Variants of an antibody Fv against a Paraburkholderia OB-fold protein

The target was an OB-fold nucleic acid binding domain-containing protein from Paraburkholderia.

Target (residues unprefixed): MIVLSSDEVVLRLEHIAREEGRHTFISGRLRVDAEYVGDMGQVYFRVNGVGALRNAVIRAIDEARLNQTMMV

Starting Fv (heavy H:, light L:, each numbered sequentially): VH: QVHLVQSGAEVKKPGASVKVSCKASGYTFTNGAMHWVRQAPGQRLEWMGWIYTNDGITRYSQKFQDRVTITRDTSASTAYMELSSLRSEDTAVYYCALVIWTDPLHFRVIWGQGTMVTVSS VL: DIVMTQSPDSLAVSLGERATINCKSSQNLTFSEYGKTFLAWYQQKPGQPPKLLFYWASTRASGVPDRFSGSGSGTDFTLTISSLQAEDVAVYYCHQFYKGPQTFGGGTKVEIK

A model of the two together, with the target as the first chain:
């Protein structure tokens, strides 16, 4: 079973948003919205509605995964 | 502290290809796009395309789409622009320009020094 | 393609006087959902790469002197130099980064009268 790293999840979000304009990733209570507006190559992220850069998105996914692992 | 250093000037004959390199120092390929922009003598700036530094996705101007290829080597922090089937009107200074986002509302643009490509018979 | 039209093509201004550069786009550059206008201004001196002055039409880039200001929205934009200095002699370009292909204006050459 292959589990994508948080970095790989963000790469997929970026790819899909550039191709389709928008994409949303949901994991438990985490919502990540990705949107491509303009023509600068940059994908805009929101983590639970709050604007964030790529590294903050990676950390949010890591934190969400850790919280899910610790909840038994 | 981010610097872009481009490869040296080139003289080419019509029909040949040129590949210009652009090495970034002081930048980890994360949240940025490398653009290629050219300027013929006395003319306006002309956008050719970009490559997103993290995943290598490209977008090209339709004018150049059949002749331009933009690539990058993440481990070398280097982007490349190759223009094929050169003609005299391709004589220009070719710039790389790195767009880096520092937060969702702000970015910086760092330009390379430019590479003169001369196409003559 | 979005056409960017600058006026004037050249401008001669006395030191310490105001220089005004206009740019018009063939399409609206404001994305209403974000309230952002995808317009930038560049300064280019001979033999040098361009230098970013403004983006989002009016957001000042780092290190740009206070005498420069950018304004406008939609399709009409202005770059103003309130008190021209000798080092401001350059060509100024507007640039749209809203839709590909990205396009630049024809430039406005600013000279000392």
């Amino acid at each position: 079973m292959i589990v994508l790293s948080s970095d790989e999840v963000v790469l997929r979000l970026e790819h899909i948003a550039r191709e389709e304009g928008r994409h949303t990733f949901i994991s438990g209570r985490l919502r990540v919205d990705a949107e491509y507006v303009g023509d600068m190559g940059q994908v805009y992220f929101r983590v639970n509605g709050v604007g964030a850069l790529r590294n903050a998105v990676i950390r949010a996914i890591d934190e969400a995964r850790l919280n899910q692992t610790m909840m038994v | 502290q981010v610097h872009l250093v481009q490869s040296g000037a080139e003289v080419k004959k019509p029909g040949a290809s040129v590949k210009v390199s652009c090495k970034a120092s002081g930048y980890t390929f994360t949240n940025g796009a490398m653009h290629w922009v050219r300027q013929a003598p006395g003319q306006r700036l002309e956008w050719m395309g970009w490559i997103y530094t993290n995943d290598g996705i490209t977008r090209y101007s339709q004018k150049f789409q059949d002749r331009v290829t933009i690539t990058r080597d993440t481990s070398a922090s280097t982007a490349y622009m190759e223009l094929s089937s050169l003609r005299s009107e391709d004589t220009a200074v070719y710039y790389c320009a790195l767009v880096i986002w520092t937060d969702p509302l702000h970015f910086r643009v760092i330009w390379g020094q430019g590479t003169m490509v001369t196409v003559s018979s | 393609d979005i056409v960017m039209t600058q006026s004037p093509d050249s401008l001669a201004v006395s030191l310490g006087e105001r220089a005004t550069i206009n740019c018009k786009s063939s399409q609206n550059l404001t994305f209403s959902e974000y309230g952002k206008t995808f317009l930038a201004w560049y300064q280019q001196k001979p033999g040098q790469p361009p230098k970013l002055l403004f983006y989002w039409a009016s957001t000042r880039a780092s290190g740009v002197p206070d005498r420069f200001s950018g304004s406008g929205s939609g399709t009409d934009f202005t770059l103003t130099i309130s008190s021209l200095q000798a080092e401001d002699v350059a060509v100024y370009y507007c640039h749209q980064f809203y839709k590909g292909p990205q396009t630049f204006g024809g430039g406005t050459k600013v000279e000392i009268k």

All structures and binding changes were computed predictions, unchecked by measurement.

The first variant was H:N54->L in CDR-H2. The starting design could not be placed reliably, so the asparagine's contacts were unknown. Predicted affinity rose, making this the incumbent. The leucine lay against the target's helical R54, probably using the arginine's hydrocarbon stem as a nonpolar surface.

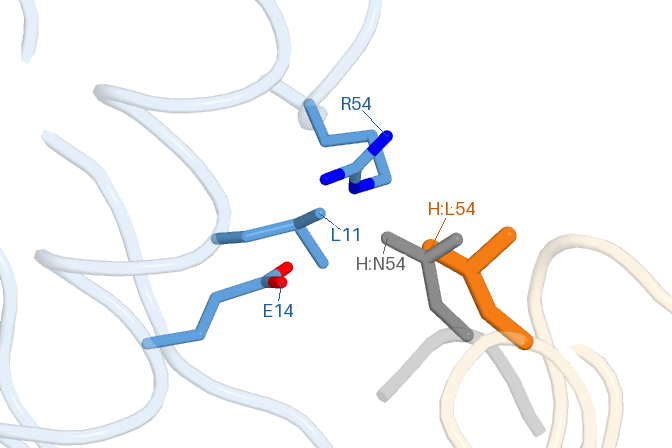
H:N54->L near target L11, E14 and R54, with the old side chain gray, the new one orange and target residues blue. In every panel, a dashed line is a polar contact in that particular model; the text counts only contacts that most of the models share.

L:E33->Q replaced a CDR-L1 glutamate that formed a salt bridge with R22 but sat near the like-charged E35. Predicted affinity held level, and the incumbent stayed. Glutamine only grazed both, so lost attraction may have offset relieved repulsion.

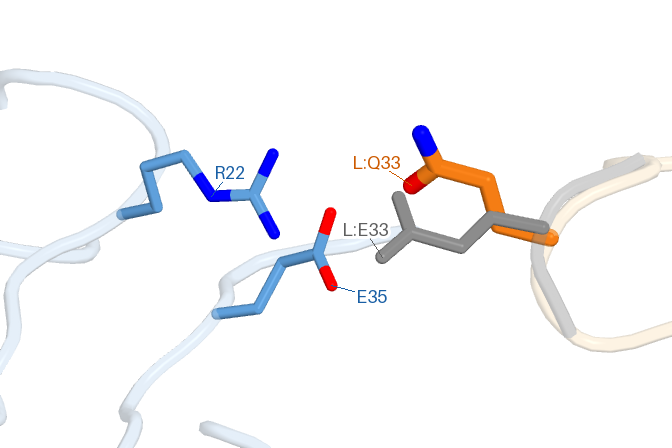
L:E33->Q with target R22 and E35.

H:L54->M/L:G100->F changed the leucine on R54 and a CDR-L3 glycine that brushed D39. The modelled interaction was about as strong, and neither swap was kept. Methionine still met R54 and phenylalanine rested on D39, but H:W50 lost its M40 packing and its hydrogen bond to the D39 backbone, perhaps cancelling any gain.

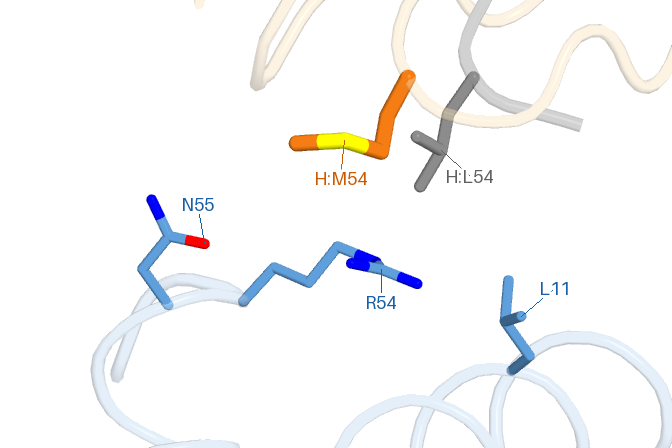
H:L54->M with target L11, R54 and N55.

In H:D55->N/H:R59->N, both in CDR-H2, the aspartate had paired with R18 close to the acidic E14, while the arginine had skimmed R18 and E19. Predicted affinity barely moved, so the incumbent remained. The salt bridge and repulsion both vanished, H:N59 hydrogen-bonded to D39, L:Y34 reached R46 and H:W101 left Y44, apparently an even trade.

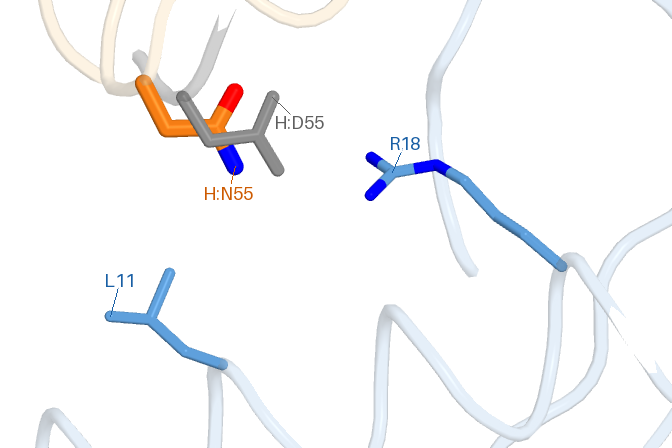
H:D55->N with target L11 and R18.

H:Y52->Q/L:F38->L removed a CDR-H2 ring lying on R18 and G41 and a CDR-L1 ring on V37 and G38. Predicted binding was similar, and the pair was dropped. Glutamine kept the tyrosine's contacts and hydrogen-bonded to the G41 backbone, leucine retained V37, and H:W50 slipped off M40. Neither ring seemed essential.

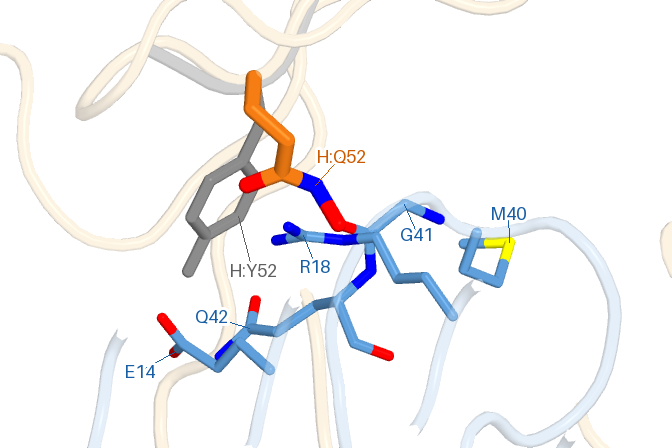
H:Y52->Q with target R18, G41 and Q42.

H:T102->D altered a CDR-H3 residue that hardly reached target L53. Predicted affinity was essentially unchanged, as was the incumbent. Aspartate remained just as peripheral, presumably leaving its charge little to act on.

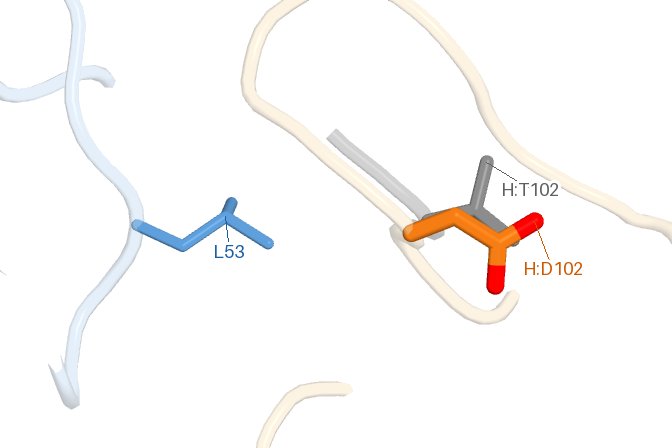
H:T102->D with target L53.

H:I57->V/H:F107->N/L:F38->Y changed a CDR-H2 isoleucine grazing R18, a CDR-H3 phenylalanine against M40, and the ring on V37 and G38. Predicted affinity fell sharply, and the variant was discarded. No reliable pose remained. A polar asparagine beside the hydrophobic M40 was a plausible cause, though no swap was isolated.

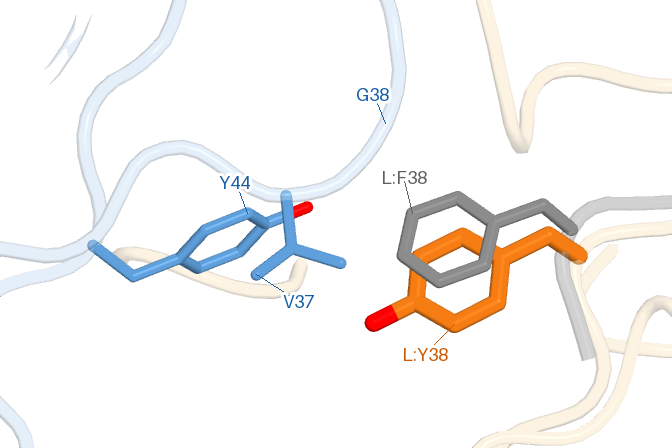
L:F38->Y laid onto the earlier pose, with target V37, G38 and Y44.

H:I57->D/H:W101->F/L:F97->Y involved that same isoleucine, a CDR-H3 tryptophan on Q42 and Y44, and a CDR-L3 phenylalanine that packed on M40 and bonded backbone to backbone with D39. The modelled interaction got stronger, and all three swaps entered the incumbent. H:D57 formed a salt bridge with R18, H:F101 added M40 to the tryptophan's partners, and L:Y97 preserved the old contacts, although H:H35 left M40. The charge pair and the smaller ring's fit may both have helped.

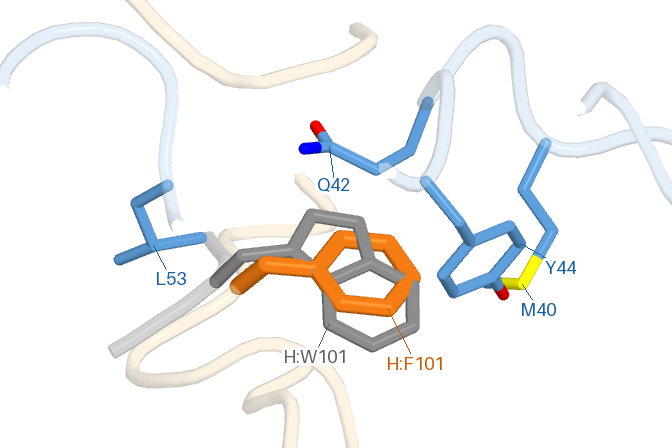
H:W101->F with target M40, Q42 and Y44.

H:F101->Q/L:Y34->K/L:K99->H replaced the ring on M40, Q42 and Y44, a CDR-L1 tyrosine that packed and hydrogen-bonded with E35, and a CDR-L3 lysine at the fringe of D39. Predicted affinity decreased, so the incumbent stood. Glutamine shifted to L53, L:K34 found no stable partner, and histidine stayed marginal. New hydrogen bonds to E14 and Q42 apparently could not compensate for the lost aromatic packing.

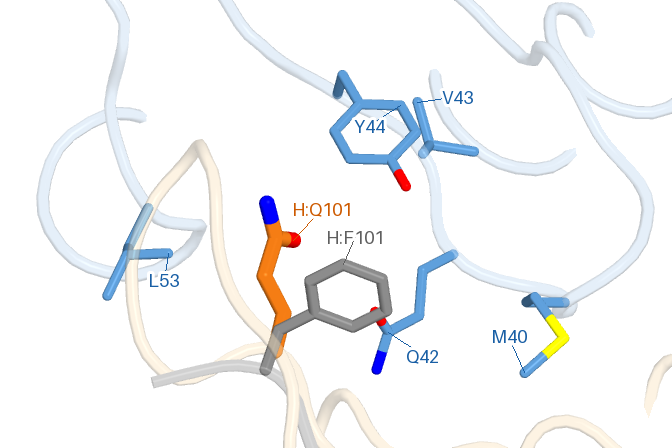
H:F101->Q with target M40, Q42, Y44 and L53.

H:A33->S added a hydroxyl to a CDR-H1 alanine in faint contact with M40. The swap was predicted to boost binding and joined the incumbent. Serine hydrogen-bonded to the M40 backbone, while H:H35 regained M40 and H:F107 lost it. A small polar group likely suited the tight space beside this target loop.

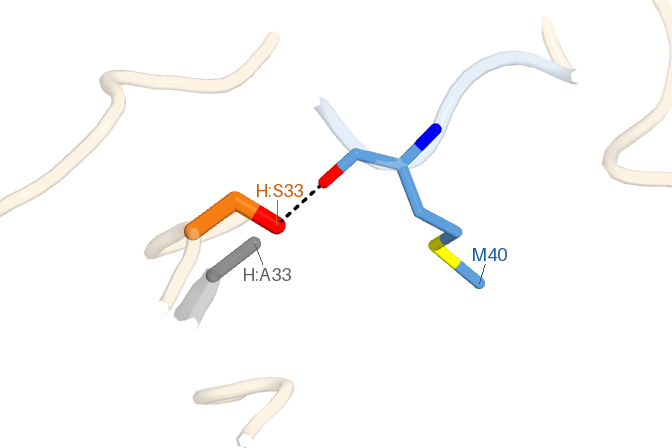
H:A33->S with target M40.

L:F38->A/L:G100->S changed the ring on V37 and G38 and the glycine near D39. Predicted affinity was higher, and both were carried forward. Neither new residue made firm contact, but H:L105 settled onto V37 and Y44, and H:D55 onto L11. Removing the ring may have made room for CDR-H3, though the serine's share was unknown.

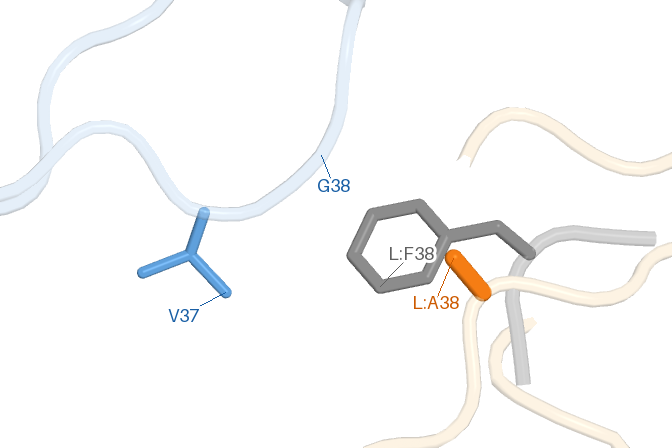
L:F38->A with target V37 and G38.

L:F31->L/L:Y97->F swapped another CDR-L1 ring on V37 and G38, along with the tyrosine contacting D39 and M40. The modelled interaction got weaker, and the incumbent was retained. Leucine held V37 alone, phenylalanine kept the tyrosine's contacts, and H:N31 and L:S100 gained backbone hydrogen bonds to Q42 and D39, respectively. The contacts did not clearly explain the decline.

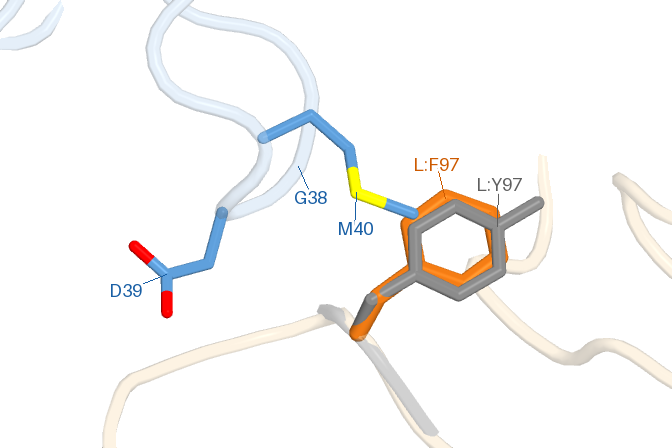
L:Y97->F with target G38, D39 and M40.

L:E33->K reversed the charge of the glutamate paired with R22 near E35. Predicted affinity stayed about even, and the swap was left out. Lysine bridged to E35 instead, while H:Y52 bonded to Q42 and H:D55 left L11. This mixed-charge patch seemed to accept either sign.

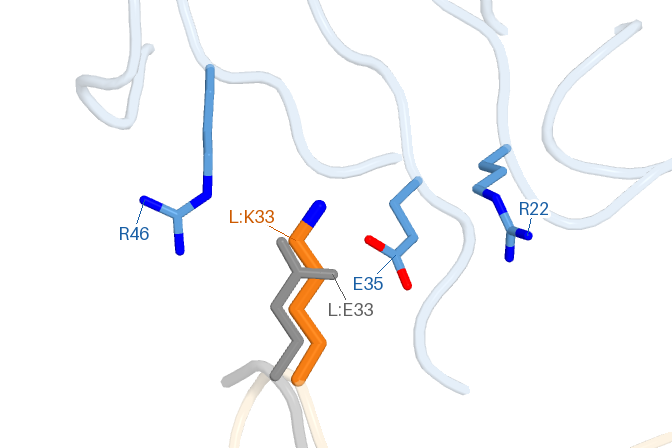
L:E33->K with target R22, E35 and R46.

H:S33->R/H:W50->H/L:Y97->N altered the serine bonded to M40, the tyrosine on D39 and M40, and a CDR-H2 tryptophan that hydrogen-bonded to D39 and covered M40 and G41. Predicted affinity was far lower, and the incumbent remained. The complex could no longer be modelled with confidence. Crowding by arginine and the loss of large rings could each have disrupted the pocket around M40.

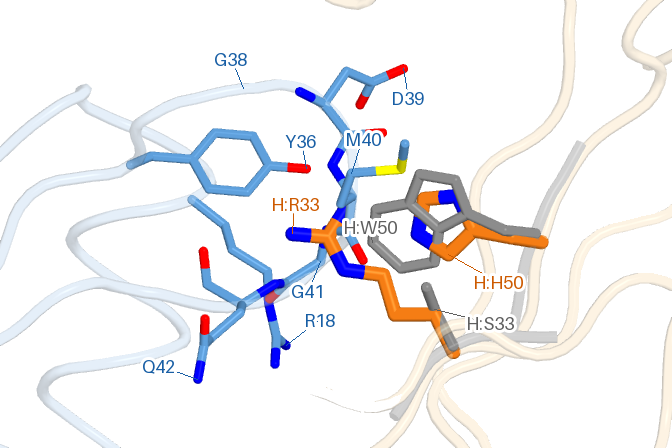
H:W50->H/H:S33->R laid onto the earlier pose, with target D39, M40 and G41.

H:Y52->M replaced the ring on R18 and G41. Predicted affinity showed no clear shift, and tyrosine stayed. Methionine covered the same residues, suggesting that a flexible side chain sufficed. CDR-H3 gained contacts with G41 and Q42, while H:W50 loosened from D39 and M40 and H:D55 lost its bond to H15.

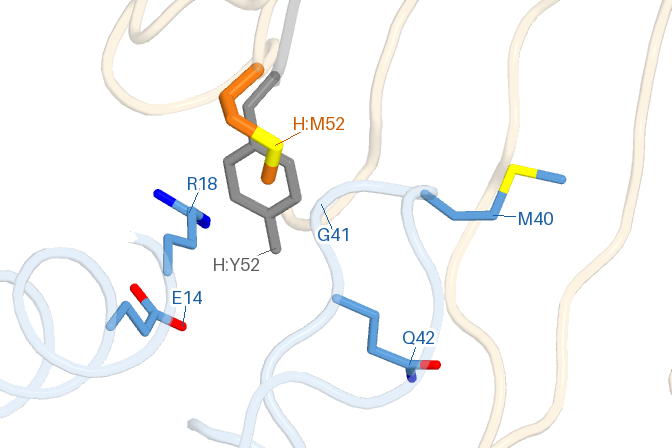
H:Y52->M with target R18, G41 and Q42.

H:P104->E/L:F31->D changed a CDR-H3 proline resting on target A52 and L53 and the ring on V37 and G38. Predicted affinity increased, and this variant became the incumbent. Glutamate merely brushed Y44, and aspartate sat near the like-charged E35, so their own contacts did not explain the gain. Loop adjustment may have mattered: H:Y52 gained a hydrogen bond to Q42 and L:S100 to D39, while H:W50 lost one to the D39 side chain and L:Y34 to E35.

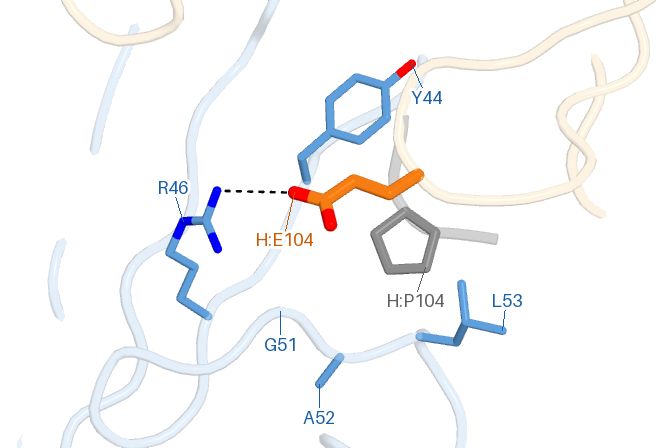
H:P104->E with target Y44, R46, A52 and L53.

That incumbent was the best design overall, with a confidently modelled interface and far higher predicted affinity than the start. It carried H:A33->S/H:N54->L/H:I57->D/H:W101->F/H:P104->E and L:F31->D/L:F38->A/L:F97->Y/L:G100->S.

Final Fv: VH: QVHLVQSGAEVKKPGASVKVSCKASGYTFTNGSMHWVRQAPGQRLEWMGWIYTLDGDTRYSQKFQDRVTITRDTSASTAYMELSSLRSEDTAVYYCALVIFTDELHFRVIWGQGTMVTVSS VL: DIVMTQSPDSLAVSLGERATINCKSSQNLTDSEYGKTALAWYQQKPGQPPKLLFYWASTRASGVPDRFSGSGSGTDFTLTISSLQAEDVAVYYCHQYYKSPQTFGGGTKVEIK

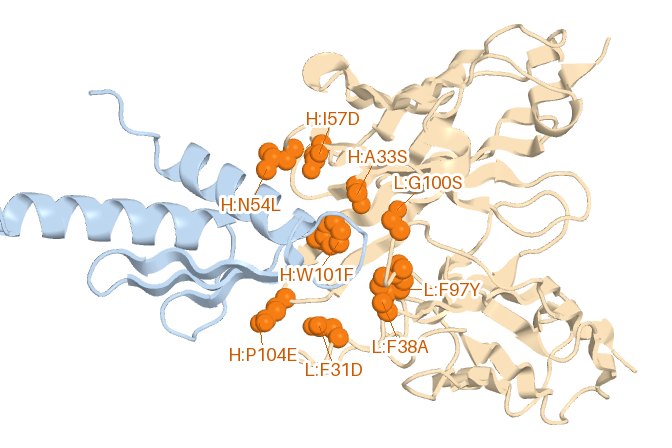
The final complex, with the target pale blue, the binder pale orange and side chains differing from the start as orange spheres.

The predictions favored a binder built around the target's V37 to Q42 loop. M40 was enclosed by aromatic and nonpolar side chains, including H:W50, H:F101, H:F107 and L:Y97, with the small H:S33 bonding to its backbone. D39 took hydrogen bonds from H:W50, L:Y97, L:S100 and L:Q102, and V37 and Y44 suited packing by H:L105 and L:Y34. On the helices, the models favored leucine against R54, where methionine also seemed tolerable, and acidic H:D55 and H:D57 beside R18, with H:R59 pairing with E19. L:E33, H:Y52 and H:T102 accepted the alternatives tried without predicted gain, and the rings at L:F31 and L:F38 were dispensable. The predictions argued mainly against replacing the aromatics around M40 with polar residues or crowding the H:S33 site, though those swaps were only tried in combination.